Interviewer: How does a binder cover exposed aromatic rings while also satisfying the charged and polar groups around them? That is the problem at this site on an OmpA-like domain-containing protein from Shewanella.

The target sequence is: MRILAVILMLMSVKSWANCDSNNDLGGISFDKNSSYFGKAASQVLDAILDPTAPGYLRLEFAINSNEGDEQLRQYNLWLAQRRIDRVREYLGNKGFAAPVVSLIRTAATDTSRNLQLVWCEESDSAPKSLVADR

The starting 64-residue minibinder is: SEEQRRQTRNFRNDMRDFMREMMKKIEAAGGEEAERQLRKLMKIRRIQKREFEELLAEQAAAAQ

Computed backbone of the complex, before any changes:
């Protein structure tokens, strides 16, 4: 069991991967109150299994945290993380080999329950280093 | 329908897991805070169940 302490990617000091030139690979939607996804979402994920350039996959999910009830916000955050976890598991089971990072962000109003898939291309000086699990 | 039965099973699984995880945190907090959080947790369970049932009704109406 190897627990990697915080390993900083300090070896390539200045250049960070830049997702501004990335490709939006589309997204998958979830039903209200569900962390599971169906066949349509699986087909989207199957289409991205073989990246055409070096880089990493970013999973982005937005939640509306402006609602007043603390337990509702906690539930929505828990559900968002569960949705990300199921996608990570699916990709891992399918042999997706690129690093995967994830981000849950807040949105002020609209939540589409949509997990966005963004491919971040590696620059020629960016490290292909270890990615911490989240 | 079979699809709605699957959705209901998935919702029940998700809600069960959520409640279990939250109950562990509530028990760790203890005292009056635990009681207050439990009441709020049970309220959110009722609200989420109602919203799920409304979703199924909307889907049934749309499918015609």
């Amino acid at each position: 069991m190897r627990i990697l302490a915080v390993i900083l990617m300090l070896m390539s000091v200045k250049s960070w991967a830049n997702c501004d030139s990335n490709n939006d690979l589309g997204g998958i939607s979830f039903d209200k109150n569900s962390s599971y996804f169906g066949k349509a979402a699986s087909q989207v994920l199957d289409a991205i299994l073989d990246p055409t350039a070096p880089g990493y996959l970013r999973l982005e999910f937005a939640i509306n945290s402006n609602e007043g009830d603390e337990q509702l916000r906690q539930y929505n955050l828990w559900l968002a993380q569960r949705r990300i976890d199921r996608v990570r598991e699916y990709l891992g089971n399918k042999g997706f080999a690129a690093p995967v990072v994830s981000l849950i962000r807040t949105a002020a109003t609209d939540t589409s329950r949509n997990l966005q898939l963004v491919w971040c291309e590696e620059s020629d000086s960016a490290p292909k280093s270890l990615v911490a699990d989240r | 329908s079979e699809e709605q039965r699957r959705q209901t099973r998935n919702f029940r699984n998700d809600m069960r897991d959520f409640m279990r995880e939250m109950m562990k945190k509530i028990e760790a907090a203890g005292g009056e805070e635990a009681e207050r959080q439990l009441r709020k947790l049970m309220k959110i369970r009722r609200i989420q169940k109602r919203e799920f049932e409304e979703l199924l009704a909307e889907q049934a109406a749309a499918a015609q």

Designer: It brings two helices to that surface. Every structure and binding effect here is a computed estimate, presumably reasonable but unmeasured. Each design is compared with the best so far, the parent sequence.

Interviewer: Binder Gln7 hydrogen-bonds to target Asp31, and binder Ile44 rests against target Gln71. Is binding predicted to improve with p.Gln7Arg and p.Ile44Lys?

Designer: No, it is predicted to worsen. No reliable bound arrangement emerges, and neither new positive charge can be blamed alone.

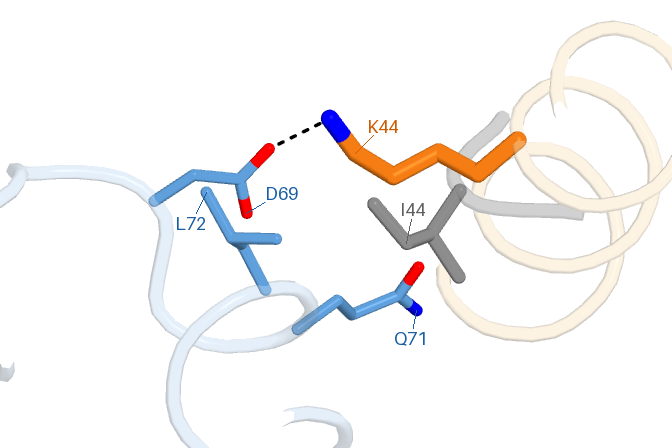
The p.Ile44Lys substitution near target Asp69, Gln71 and Leu72, with the old side chain gray, the new one orange and target residues blue. Dashes in these pictures mark polar contacts in a single prediction; the text follows the consensus of the predictions, so the two can differ.

Interviewer: Does p.Ile44Ser alone, at that same Gln71 contact, make a stronger binder?

Designer: No, it is expected to bind about as well. Serine only grazes target Gln71, suggesting that a bulky side chain is dispensable here. The parent sequence keeps isoleucine.

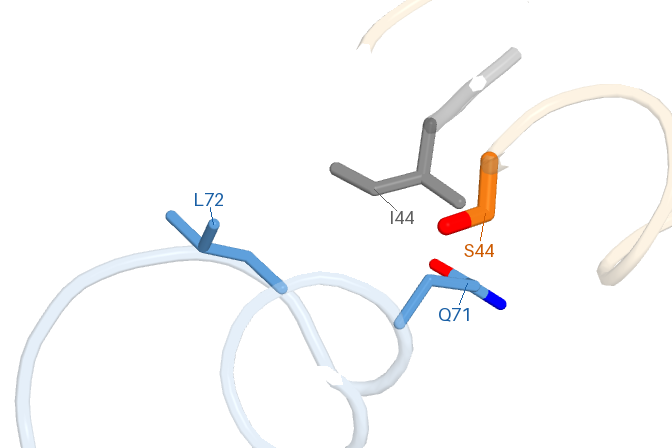
The p.Ile44Ser substitution beside target Gln71 and Leu72.

Interviewer: Binder Asp17 touches target Trp78 and forms a salt bridge with target Arg82, while binder Lys40 meets target Gln71. Do p.Asp17Leu and p.Lys40Asn make a poorer binder?

Designer: Yes, far poorer in the prediction, with no dependable placement. Leucine cannot keep the salt bridge, which may contribute, but the two effects are entangled.

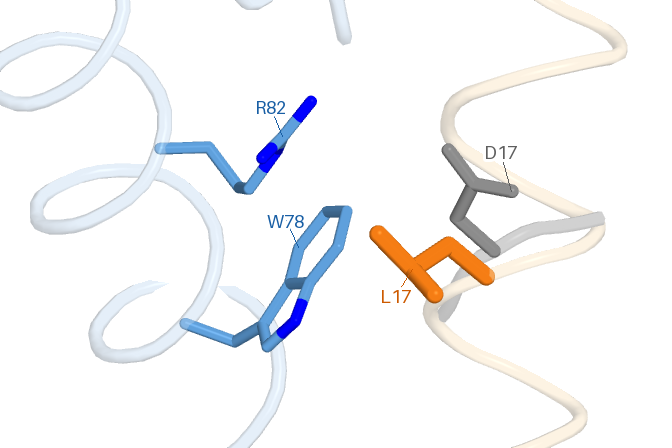
The p.Asp17Leu substitution beside target Trp78 and Arg82.

Interviewer: Asp14, on the binder's first helix, hydrogen-bonds to the target's Ser35 side chain and backbone, pairs with its Arg86, and touches its Tyr36 and Trp78. Is p.Asp14Gln tolerated?

Designer: No, predicted affinity falls sharply, and the new contacts are uncertain. A longer, neutral amide probably cannot replace the carboxylate in that network.

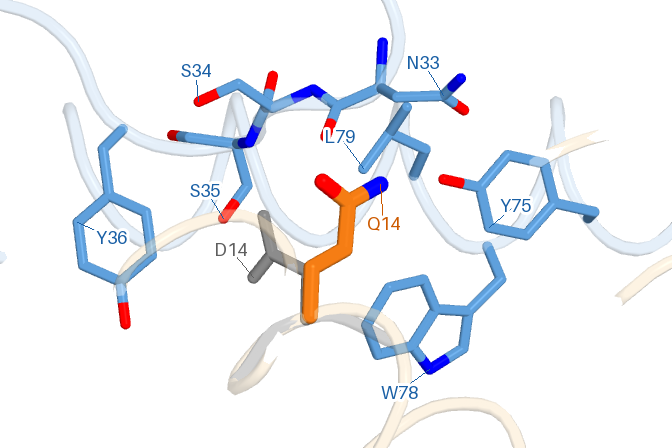
The p.Asp14Gln variant laid onto the parent's pose, near target Ser35, Tyr36 and Trp78.

Interviewer: Assess p.Asp14Glu in that network, together with p.Phe11Tyr, where the binder's ring lies against target Asn33. Is a gain or loss likely?

Designer: A large loss is predicted, without a trustworthy pose. Glutamate keeps the charge, so reach may matter too, although tyrosine's added hydroxyl could also be responsible.

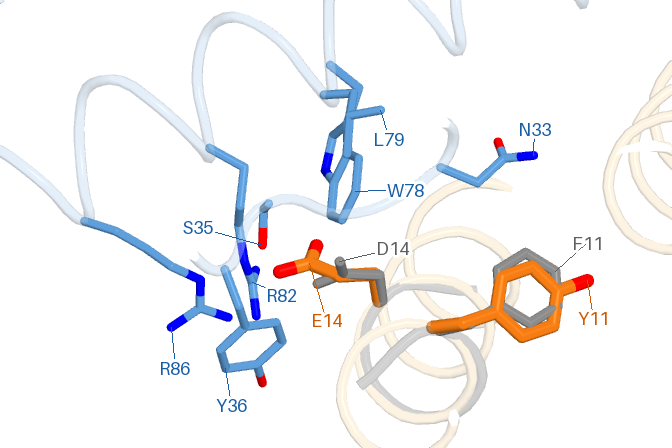
The p.Asp14Glu and p.Phe11Tyr variant laid onto the parent's pose, near target Asn33, Ser35 and Arg86.

Interviewer: Binder Asn10 leans on target Tyr36, as Ile44 does on target Gln71. Is binding better with p.Asn10Leu and p.Ile44Val?

Designer: No, computed binding is worse, and the placement is unresolved. Since position 44 accepts serine, I suspect the loss of polar Asn10, but nothing isolates it.

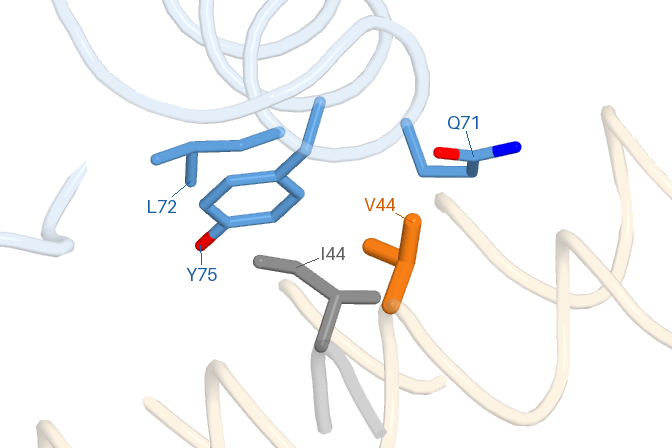
The p.Ile44Val substitution near target Gln71, Leu72 and Tyr75.

Interviewer: Binder Glu21 lies against target Trp78 and hydrogen-bonds to it. Is the p.Glu21Arg variant a stronger binder?

Designer: No, it is predicted to be weaker. Its contacts are unclear, but arginine cannot accept a hydrogen bond from the indole, and nearby target Arg82 may repel it.

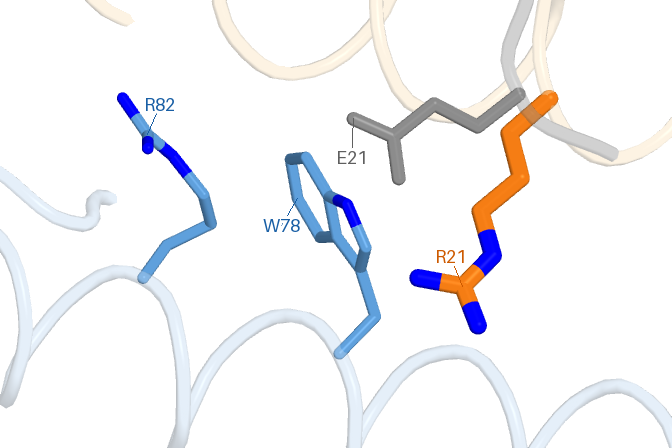
The p.Glu21Arg substitution with target Trp78 and Arg82.

Interviewer: Binder Phe18 nestles against target Tyr75 and Trp78. Is the p.Phe18Met variant a poorer binder than the parent sequence?

Designer: Yes, much poorer as modelled, with no settled pose. Methionine is hydrophobic but flexible, and those target rings probably favor a broad, rigid partner.

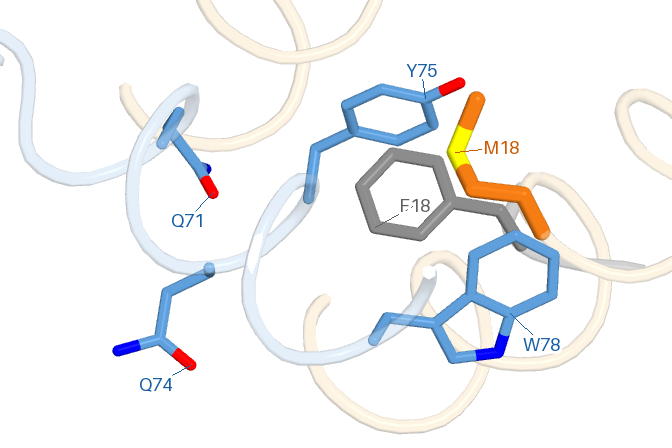
The p.Phe18Met substitution near target Tyr75 and Trp78.

Interviewer: Return to binder Asp17, against target Trp78 and Arg82, and binder Lys40, against target Gln71. Are p.Asp17Tyr and p.Lys40Gln tolerated together?

Designer: No, predicted affinity is lost, and the geometry is uncertain. The missing salt bridge is again a possible cause, and again Lys40 changes too.

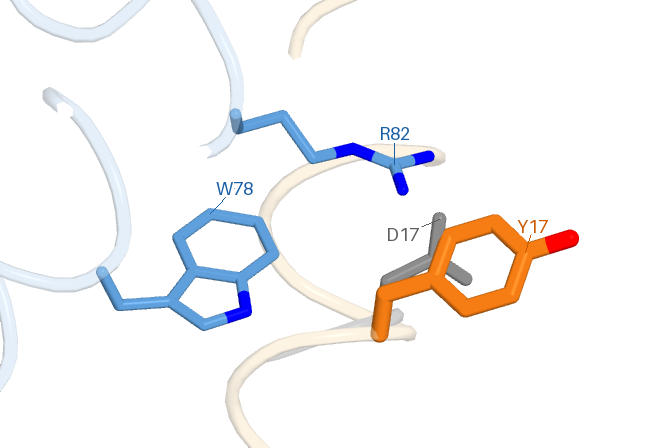
The p.Asp17Tyr substitution beside target Trp78 and Arg82.

Interviewer: Then assess p.Lys40Tyr alone, at the second helix's contact with target Gln71. Gain or loss?

Designer: A large predicted loss, with no convincing placement. Lysine's charge or flexibility may matter, though its modest contact doesn't explain such a drop. This cautions against blaming Asp17 alone for the paired losses.

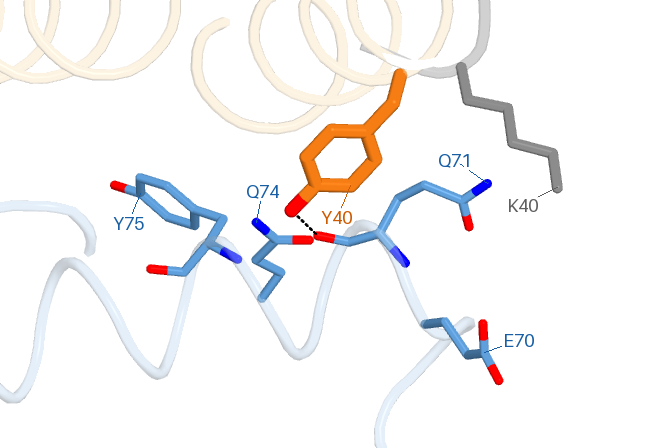
The p.Lys40Tyr substitution near target Glu70, Gln71, Gln74 and Tyr75.

Interviewer: Binder Asn10 and Phe11 touch target Tyr36 and Asn33, respectively. Is binding better with p.Asn10Val and p.Phe11Leu?

Designer: No, it is computed to be far worse, and the contacts cannot be read reliably. Either substitution might disturb the fit against that target loop.

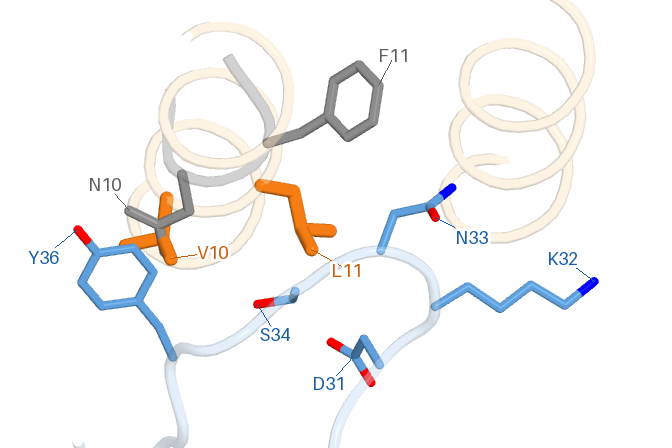
The p.Asn10Val and p.Phe11Leu substitutions near target Asn33 and Tyr36.

Interviewer: Met22, on the binder's first helix, rests on target Gln74. Is the p.Met22Glu variant a stronger binder?

Designer: Yes, stronger by prediction. Glutamate hydrogen-bonds to Gln74, plausibly suiting that amide better than a nonpolar contact does. Binder Ile47 and Gln48 also gain contact with target Leu72. This design becomes the parent sequence.

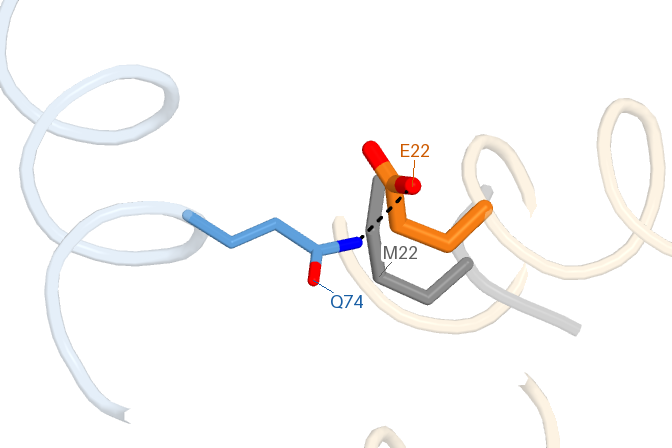
The p.Met22Glu substitution beside target Gln74.

Interviewer: On that background, does p.Phe11Leu alone, replacing the ring against target Asn33, make a poorer binder?

Designer: Yes, a far poorer one is predicted, with no secure pose. Phe11 therefore seems to matter in itself, perhaps because its ring shape supports the fit against the loop.

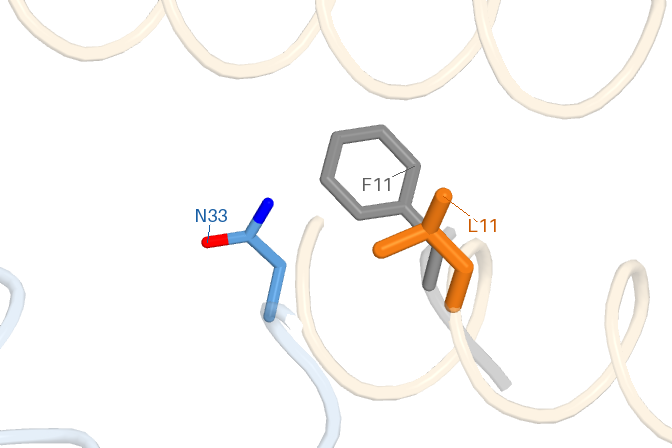
The p.Phe11Leu substitution beside target Asn33.

Interviewer: Binder Gln4 and Ala34, on the first and second helices, make no lasting target contact. Are p.Gln4Ala and p.Ala34Gly tolerated?

Designer: Yes, and predicted affinity even improves. Neither new residue steadily touches the target, and binder Gln48 loses its contact with target Leu72, so the contacts don't explain the gain. Both substitutions join the parent sequence, with neither credited separately.

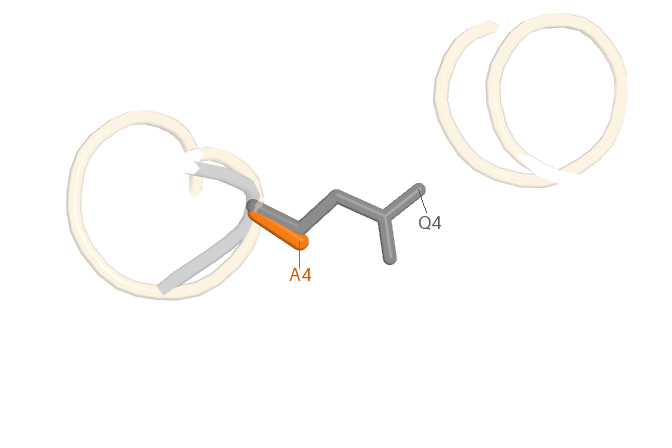
The p.Gln4Ala substitution, with no target residue close enough to draw.

Interviewer: Assess p.Phe18Val, where the binder's ring meets target Tyr75 and Trp78. Is affinity likely to rise or fall?

Designer: It is expected to fall steeply. The binder shifts, placing valine against target Trp78 and Arg82. Binder Asp14 loses target Trp78 and pairs with Arg82, while binder Met15 leaves target Tyr75. Binder Asp17 replaces Asn13 in hydrogen-bonding to target Tyr36, and binder Ile44 reaches Trp78. As with methionine, the missing ring seems costly, and these new contacts apparently cannot compensate.

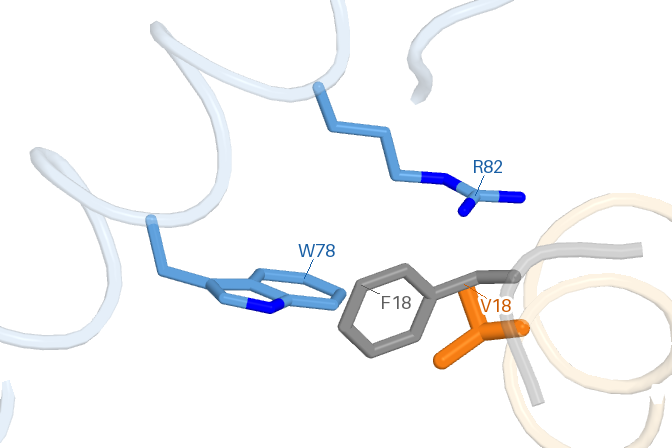
The p.Phe18Val substitution near target Trp78 and Arg82, with the old binder laid onto the new pose.

Interviewer: Lys43, on the binder's second helix, just brushes target Gln71. Is binding better with p.Lys43Met?

Designer: No, modelled binding is worse, even though methionine sits more fully against Gln71. A charged, hydrogen-bonding tip may suit this polar neighbor better than extra packing.

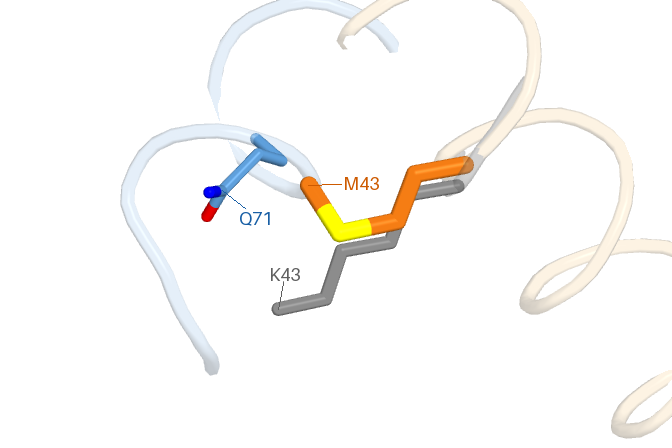
The p.Lys43Met substitution beside target Gln71.

Interviewer: Further along that helix, Gln48 makes backbone and side-chain hydrogen bonds with target Asn33 and touches target Tyr75. Is the p.Gln48Val variant a stronger binder?

Designer: Yes, it is predicted to be stronger, and the substitution is kept. Valine gives up the hydrogen bonds but stays against Tyr75. Perhaps those bonds scarcely repay the cost of stripping water from glutamine, while a compact nonpolar group suits the ring.

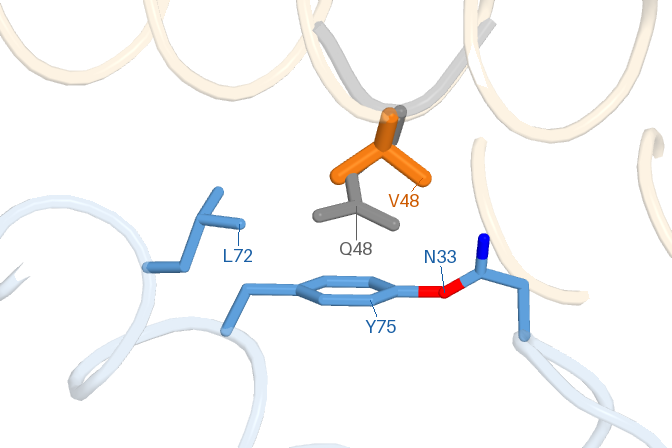
The p.Gln48Val substitution near target Asn33, Leu72 and Tyr75.

Interviewer: Which design is best overall?

Designer: The one carrying p.Gln4Ala, p.Met22Glu, p.Ala34Gly and p.Gln48Val. It is predicted to bind far better than the start, with a confidently modelled interface.

Its sequence is: SEEARRQTRNFRNDMRDFMREEMKKIEAAGGEEGERQLRKLMKIRRIVKREFEELLAEQAAAAQ

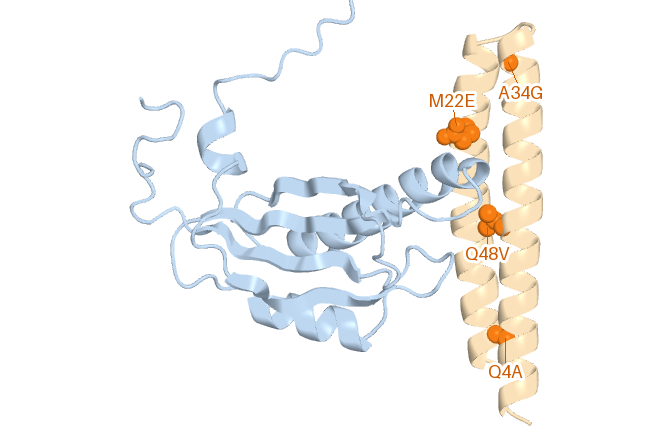
The final complex, with the target pale blue, the binder pale orange and side chains that differ from the start as orange spheres.

Interviewer: What does this target want from a binder?

Designer: On the binder's first helix, the predictions favor a short carboxylate at 14 for target Ser35 and Arg86, and an aromatic ring at 18 for target Tyr75 and Trp78. They favor glutamates at 21 and 22, hydrogen-bonding to target Trp78 and Gln74. In the final model, binder Glu21 also takes over the salt bridge to target Arg82 from Asp17, which still touches Trp78, while binder Asn10 and Asn13 meet target Tyr36.

On the second helix, they favor lysine at 43, which ends up hydrogen-bonded to target Gln71, and compact valine at 48 against target Tyr75. Binder Ile47 covers target Leu72, and position 44 tolerates serine, at least in the starting design.

The predictions argue against lengthening and neutralizing binder Asp14, removing the ring at 18, or reversing the charge at 21. They also favor keeping binder Phe11 and Lys40: neither is among the final contacts, yet a lone substitution at each sharply lowers predicted binding in an earlier parent sequence.